Student: The target is a RusA family crossover junction endodeoxyribonuclease from Helicobacter sp.

Target sequence: MQKATLKQDIKPTKKPIALSVHWIKKDRRKRDIDNILKPILDALNGIAYYDDSQVTELFVKRQQGAQECLEITIKQL

Starting nanobody, numbered sequentially: QVQLVESGGGSVQAGGSLRLSCAASGNIYNYALMGWFRQGPGKEREGVASIITRNGKTYYTDSVKGRFTISQDNAKNTIYLQMNSLKPEDTAMYFCAGPFIIGSSESEMVARIYWGRGTQVTVSS

Folding the sequences together gives this model.
């Protein structure tokens, strides 16, 4: 059971990427979605893709919630 | 439910050191990437350092290279940020965060990233 998690290896792709980001905010000062997105794209380099220029489709949604979190879907095109 | 709890913040004189800890409630192998982010007074949140949990590969923003070291202890389900040669501009709320892998396939990865409450680091000149 514990070993099954280790088989979910993730390899970066050179293909174009569609990125969907669902940002759930807790009551914070208003800031552009772009300011939270840059660190996320940097963090995904070498994991999901090699260069964030591979992101050719981007959907971003912001909504209010009880706990700040981000849901990210990364799909090869 | 996944939770990340930061600790180890505090006040220190310039040139000093601090070690931050981030304890995860879930198995860290479910996180493809873990990282430290920071938000200084009146500034935008920025990435500081990250580590790929599977192979230990690390990434740093330029302003902290050579001074900060991110590491992991898989047995304790914890990542660390060793901060040396601290400068007043490192003063910020430091957050542990990263992609939590919810599902993956060869063509699609879904992650949910939570932010902790943060731990304050204050560096006096």
């Amino acid at each position: 059971m514990q070993k099954a998690t280790l088989k979910q290896d993730i390899k970066p792709t050179k293909k174009p990427i569609a990125l969907s980001v669902h940002w759930i905010k807790k009551d914070r000062r208003k800031r552009d979605i772009d300011n939270i997105l840059k660190p996320i794209l940097d963090a995904l380099n070498g994991i999901a893709y090699y260069d964030d220029s591979q992101v050719t489709e981007l959907f971003v949604k912001r909504q209010q919630g009880a706990q700040e979190c981000l849901e990210i879907t990364i799909k090869q095109l | 439910q996944v939770q990340l709890v930061e600790s180890g913040g505090g006040s220190v004189q310039a040139g000093g050191s601090l070690r931050l800890s981030c304890a995860a409630s879930g198995n860290i192998y479910n996180y493809a990437l873990m990282g430290w982010f920071r938000q200084g007074p009146g500034k935008e949140r920025e990435g500081v350092a990250s580590i790929i949990t599977r192979n230990g590969k690390t990434y740093y923003t330029d302003s902290v290279k050579g001074r900060f070291t991110i590491s992991q202890d898989n047995a304790k389900n914890t990542i660390y940020l060793q901060m040396n040669s601290l400068k007043p501009e490192d003063t910020a709320m430091y957050f542990c965060a990263g992609p939590f892998i919810i599902g993956s396939s060869e063509s699609e990865m879904v992650a949910r990233i939570y932010w902790g409450r943060g731990t304050q680091v204050t560096v006096s000149s």

Tutor: All structures and binding effects here are computed predictions, not experimental measurements.

Student: How do histidine in place of binder Arg54 and tyrosine in place of Glu108 affect binding?

Tutor: Predicted binding strength decreases. Arg54 in CDR2 forms a salt bridge with target Asp9, while Glu108 in CDR3 rests against target Thr73. The variant cannot be placed reliably; losing the charge pair is one possible cause.

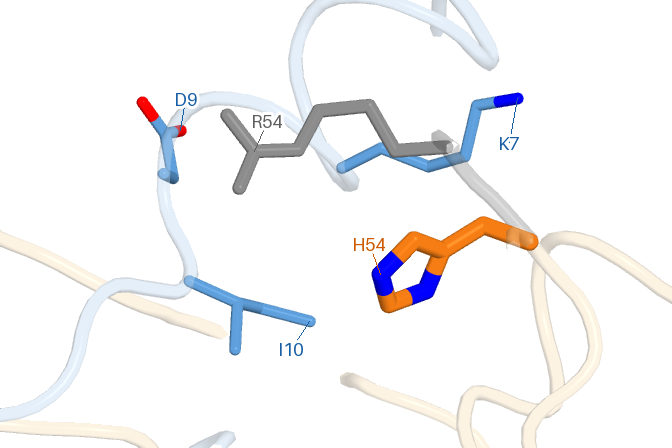
Histidine (new, orange) in place of Arg54 (old, gray), near target Lys7, Asp9 and Ile10 (blue). In every panel, a dashed line is a polar contact in that particular model; the text counts only contacts that most of the models share.

Student: True or false: relative to the incumbent, still the starting design, arginine in place of Phe100 favors binding.

Tutor: False; modelled binding is about the same. The binder shifts, but neither side chain at this CDR3 position holds a steady target contact.

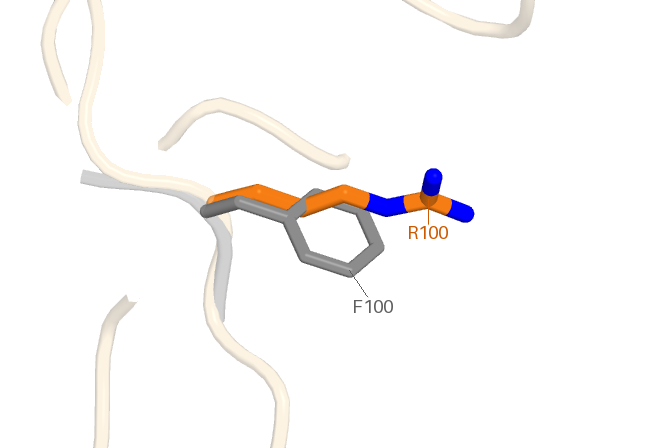
Arginine in place of Phe100, with no target residue near enough to show.

Student: Do tryptophan in place of Ile113 and leucine in place of Tyr114 lose or gain affinity?

Tutor: Neither, by prediction. In a shifted pose, Trp113 keeps the contacts with target Ile40 and Ile72 and the backbone hydrogen bond to Leu70, and adds packing there. Leu114 gives up tyrosine's contacts with target Gln67 and Cys69, so the effects may cancel.

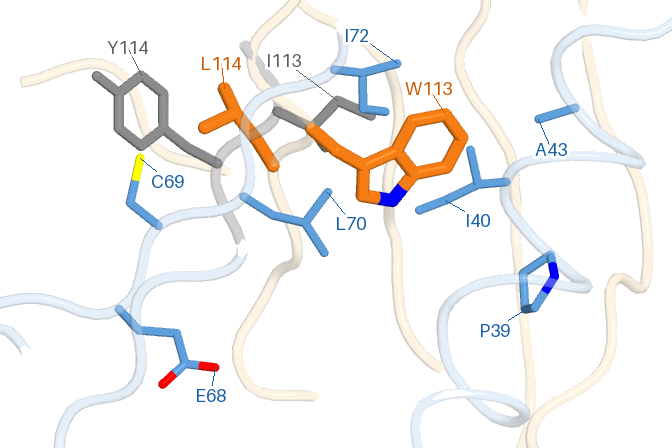
Tryptophan in place of Ile113 and leucine in place of Tyr114, near target Ile40, Cys69, Leu70 and Ile72.

Student: Do valine in place of Ile52 and arginine in place of Ala111 make a weaker binder?

Tutor: Yes, it is predicted weaker. Ile52 lies against target Ile47, and Ala111 pairs its backbone with target Ile72. Arginine might crowd that pairing, but there is no dependable structure to check.

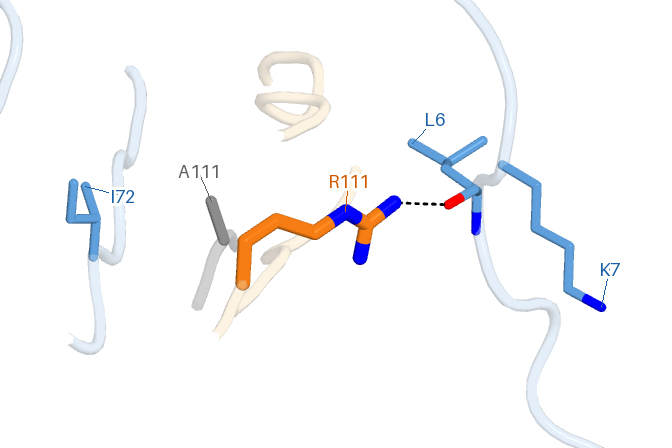
Arginine in place of Ala111, near target Leu6, Lys7 and Ile72.

Student: Are serine in place of Leu33 and lysine in place of Arg112 gain-of-affinity edits?

Tutor: No, computed affinity is essentially unchanged. Lys112 preserves the salt bridge to target Glu71, though not the Cys69 contact. In CDR1, Ser33 loses target Ala43 but keeps Ile47, which binder Ala32 now also touches.

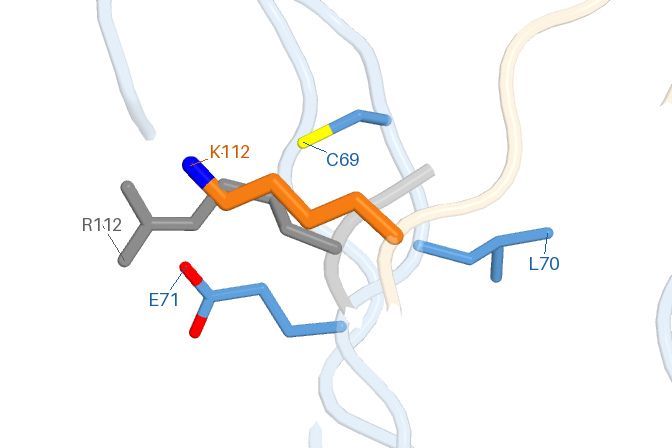
Lysine in place of Arg112, near target Cys69, Leu70 and Glu71.

Student: What is the impact of threonine in place of Tyr29 and alanine in place of Ser107?

Tutor: Predicted binding is largely unaffected. Tyr29 has no stable partner, and threonine only grazes target Leu6. Ala107 keeps the backbone bond to target Gln76. As the pose shifts, binder Phe37 reaches target Ile36 and binder Tyr59 reaches target Asp42.

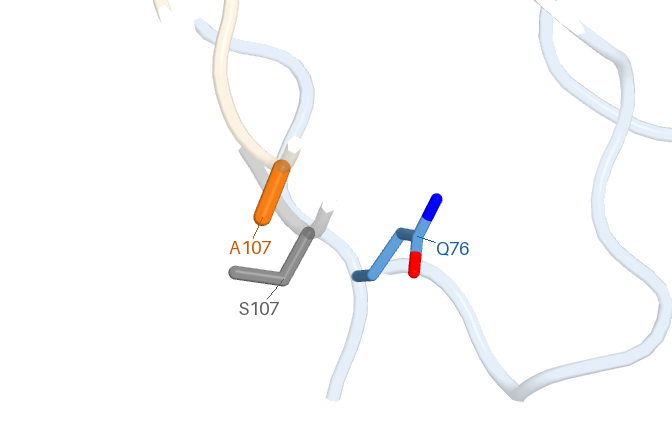
Alanine in place of Ser107, beside target Gln76.

Student: True or false: leucine in place of Tyr59 favors binding.

Tutor: False; expected binding stays about level. This CDR2 residue trades glancing contacts with target Asn45 and Gly46 for an equally faint one with Asp42.

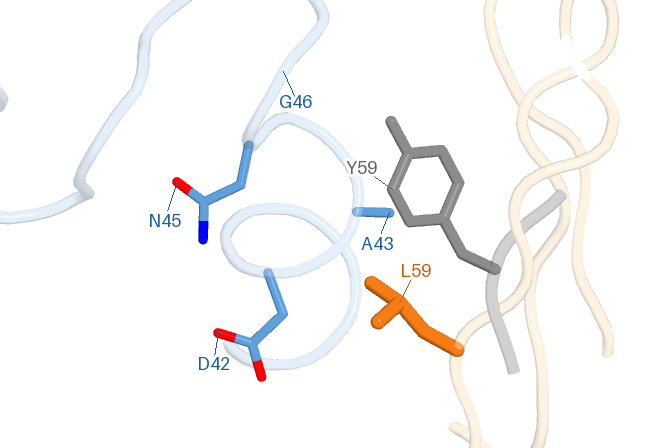
Leucine in place of Tyr59, near target Asp42, Asn45 and Gly46.

Student: Is affinity lost or gained with glutamine in place of Ser107 and asparagine in place of Glu108?

Tutor: A loss is predicted. The original residues run along a target strand, Ser107 bonding to its Gln76 and Glu108 touching its Thr73. The new placement is too uncertain for contacts to explain the loss.

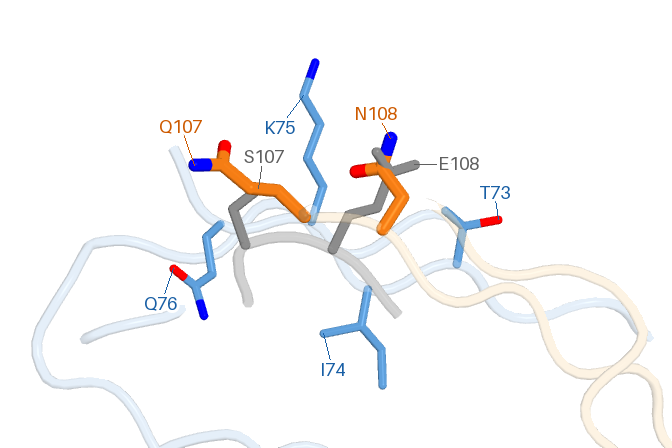
Glutamine in place of Ser107 and asparagine in place of Glu108, along target Thr73 to Gln76.

Student: Does leucine in place of Tyr59, now with glycine in place of Ser107, weaken binding?

Tutor: No, modelled binding hardly changes. The binder moves, settling Leu59 against target Asp42 and Ala43, while binder Ile101 leaves target Ile10. Gly107 retains the backbone bond to target Gln76, which needs no side chain.

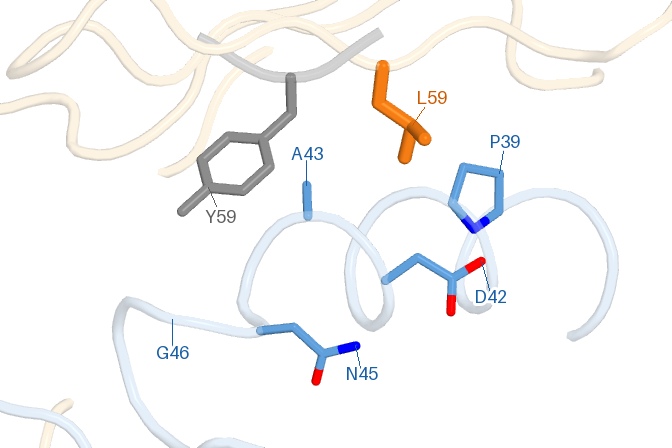
Leucine in place of Tyr59, near target Pro39, Asp42 and Ala43.

Student: Do glutamate in place of Ala111 and isoleucine in place of Arg112 improve affinity?

Tutor: No, they reduce predicted affinity, and no trustworthy pose emerges. Isoleucine cannot reproduce arginine's salt bridge to target Glu71, and glutamate puts a charge where Ala111 pairs with the target's hydrophobic Ile72. Either could hurt.

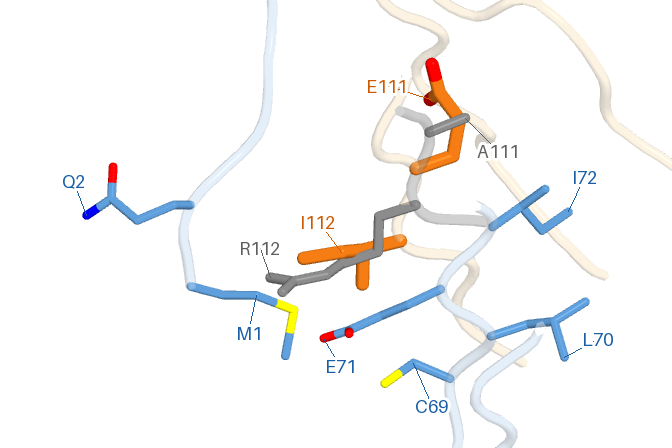
Glutamate in place of Ala111 and isoleucine in place of Arg112, near target Cys69 to Ile72.

Student: What do leucine in place of Pro99 and tyrosine in place of Ser107 do to binding?

Tutor: Predicted binding strength increases greatly, and this becomes the incumbent. Pro99 has no steady contact, whereas Leu99 reaches Ile40 on a target helix, a good hydrophobic match. Tyr107 keeps the backbone bond to target Gln76. Binder Phe37, Arg54 and Tyr59 gain target Ile36, Ile47 and Asp42 respectively, while binder Ile101 loses target Ile10. Removing proline may also relax CDR3, but neither edit can be credited alone.

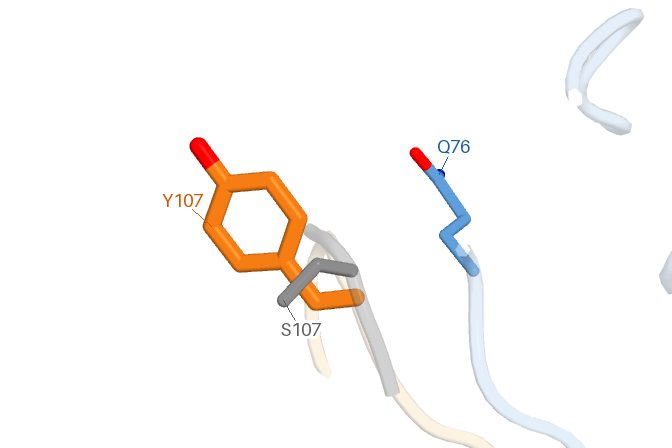
Tyrosine in place of Ser107, beside target Gln76.

Student: True or false: relative to this incumbent, isoleucine in place of Ala32 favors binding.

Tutor: True, by prediction, and the edit is kept. Alanine only brushes target Ala43 and Ile47, while the larger isoleucine packs against Ile47, plausibly covering more nonpolar surface. Binder Ile113 gains target Cys69, although binder Leu33 and Phe37 lose target Ala43 and Ile36.

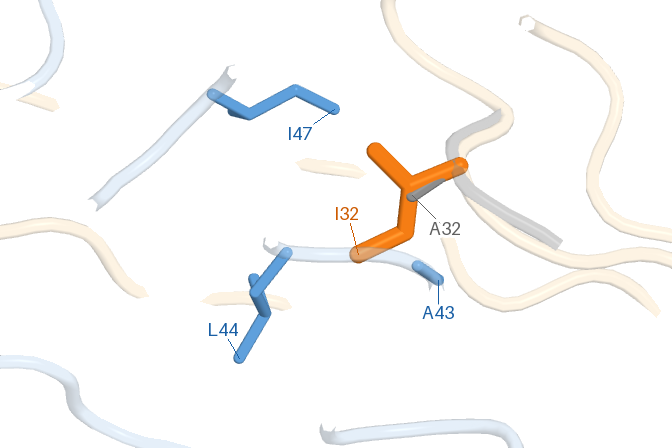
Isoleucine in place of Ala32, near target Ala43, Leu44 and Ile47.

Student: Does the design with lysine in place of Ile32 and arginine in place of Phe100 lose or gain affinity?

Tutor: It gains predicted affinity, and both edits carry forward. Lys32 still lies against target Ile47, presumably through its hydrocarbon stem, and Arg100 again finds no steady partner. Binder Leu33 and Phe37 recover their lost contacts, binder Gln39 hydrogen-bonds to target Arg29, and binder Lys57 is no longer close to the like-charged target Lys38. These distant changes may explain the gain, despite some lost packing on target Arg29 and Cys69.

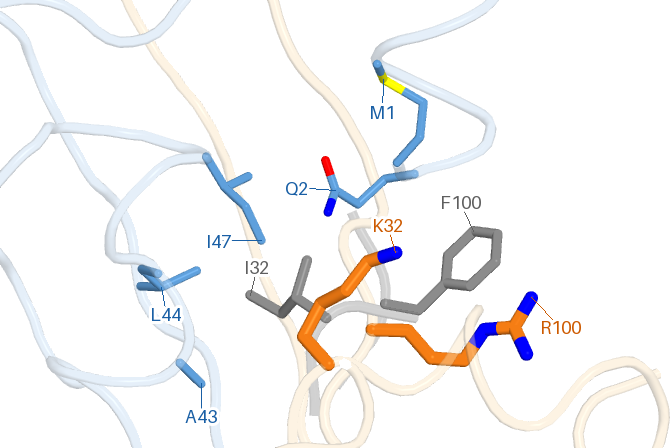
Lysine in place of Ile32 and arginine in place of Phe100, with target Met1, Gln2, Ala43 and Ile47.

Student: Do tyrosine in place of Leu33 and alanine in place of Ser50 make the binder weaker?

Tutor: Yes, far weaker in the predictions. Leu33 nestles among target Pro39, Ile40 and Ala43; tyrosine keeps only Ala43, perhaps because its ring fits poorly. Ala50 loses serine's slight touch on target Pro39. Framework hydrogen bonds also disappear, from binder Gln39 to target Arg29 and from the backbone of binder Arg45 to target Lys30 and Asp32.

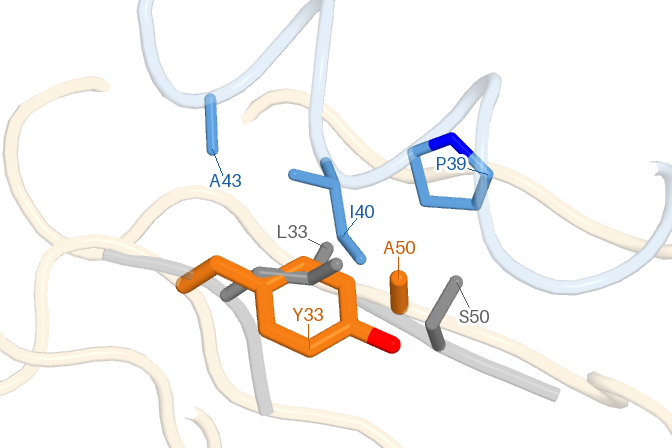
Tyrosine in place of Leu33 and alanine in place of Ser50, near target Pro39, Ile40 and Ala43.

Student: Are methionine in place of Leu33 and alanine in place of Tyr107 gain-of-affinity edits?

Tutor: No, they reduce computed affinity. Methionine also retains only target Ala43, suggesting that leucine's branched shape suits this helix. Ala107 keeps the backbone bond to target Gln76, though losing the ring may still matter. Binder Gln39 and Glu44 lose target Arg29 and Lys30.

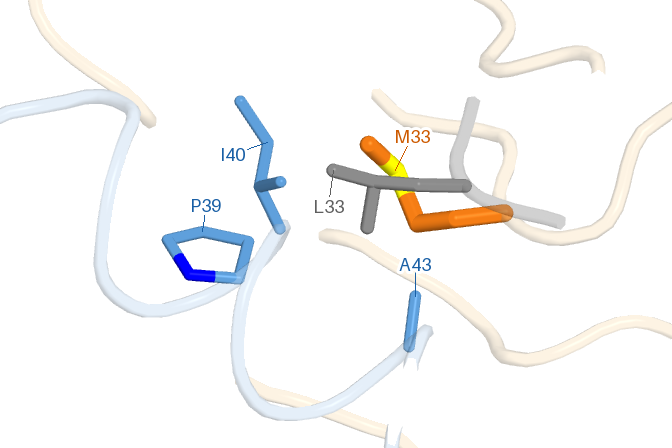
Methionine in place of Leu33, near target Pro39, Ile40 and Ala43.

Student: Identify the impact of leucine in place of Ile101 and proline in place of Ile102.

Tutor: Predicted binding strength falls sharply. Ile101 only skims target Leu44 and Ile47, and Ile102 target Glu71, so these contacts hardly explain it. Proline might distort CDR3, but the variant has no reliable pose.

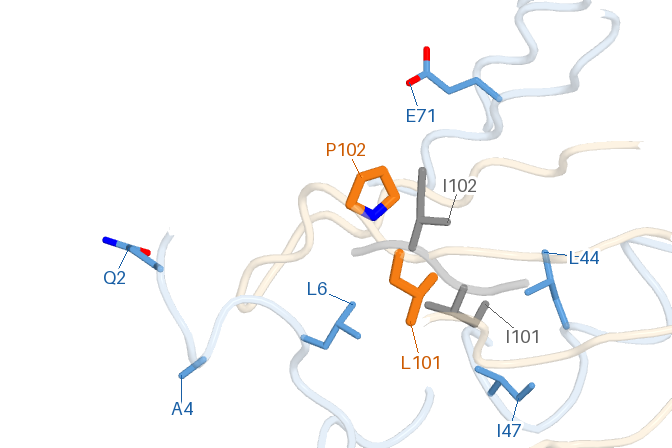
Leucine in place of Ile101 and proline in place of Ile102, near target Leu44, Ile47 and Glu71.

Student: True or false: arginine in place of Glu108 and leucine in place of Ala111 favor binding.

Tutor: False; they are expected to disfavor it. Leu111 keeps its backbone bond and adds packing on target Leu44, Ile72 and Ile74, and binder Leu99 regains target Ile40. However, Arg108 holds target Thr73 but loses Lys75, possibly through charge repulsion, and binder Gln39 loses target Arg29. Extra packing does not guarantee a better design.

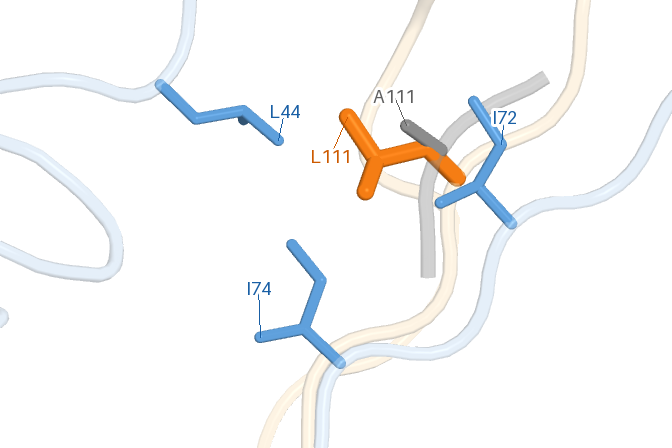
Leucine in place of Ala111, near target Leu44, Ile72 and Ile74.

Student: Which design is best overall?

Tutor: The one carrying Lys32, Leu99, Arg100 and Tyr107. It is predicted to bind far better than the start, with moderate confidence in its interface.

Its sequence: QVQLVESGGGSVQAGGSLRLSCAASGNIYNYKLMGWFRQGPGKEREGVASIITRNGKTYYTDSVKGRFTISQDNAKNTIYLQMNSLKPEDTAMYFCAGLRIIGSSEYEMVARIYWGRGTQVTVSS

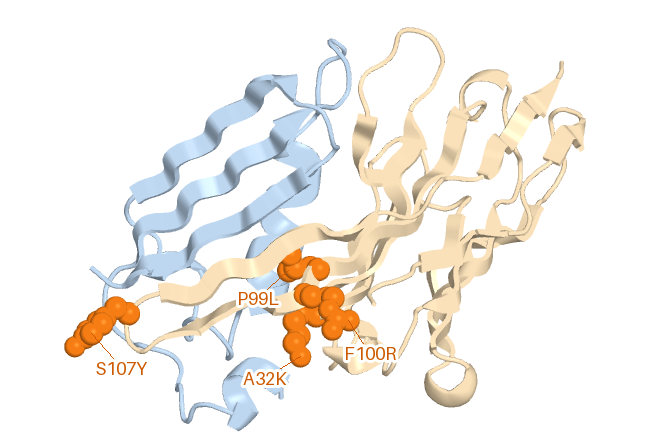
The whole complex, with the target pale blue, the binder pale orange and side chains that differ from the start as orange spheres.

Student: What does this target want from a binder?

Tutor: The predictions favor a CDR3 running along the target strand, with binder positions 107, 109, 111 and 113 bonding backbone to backbone with target Gln76, Ile74, Ile72 and Leu70. They appear to prefer glutamate at binder 108, a small residue at 111 and a positive charge at 112, facing target Glu71.

Against target Pro39 to Ile47, they favor leucine at binder 33 and a side chain at 32 long enough to reach Ile47. Leucine at 99 is favored together with tyrosine at 107. The framework contributes too, with Gln39 and Arg45 holding the target loop from Arg29 to Asp32.

The predictions disfavor designs that replace binder Glu108 or Ala111, put tyrosine or methionine at 33, or introduce proline at 102. Each of those edits comes paired with another, so individual blame remains an inference.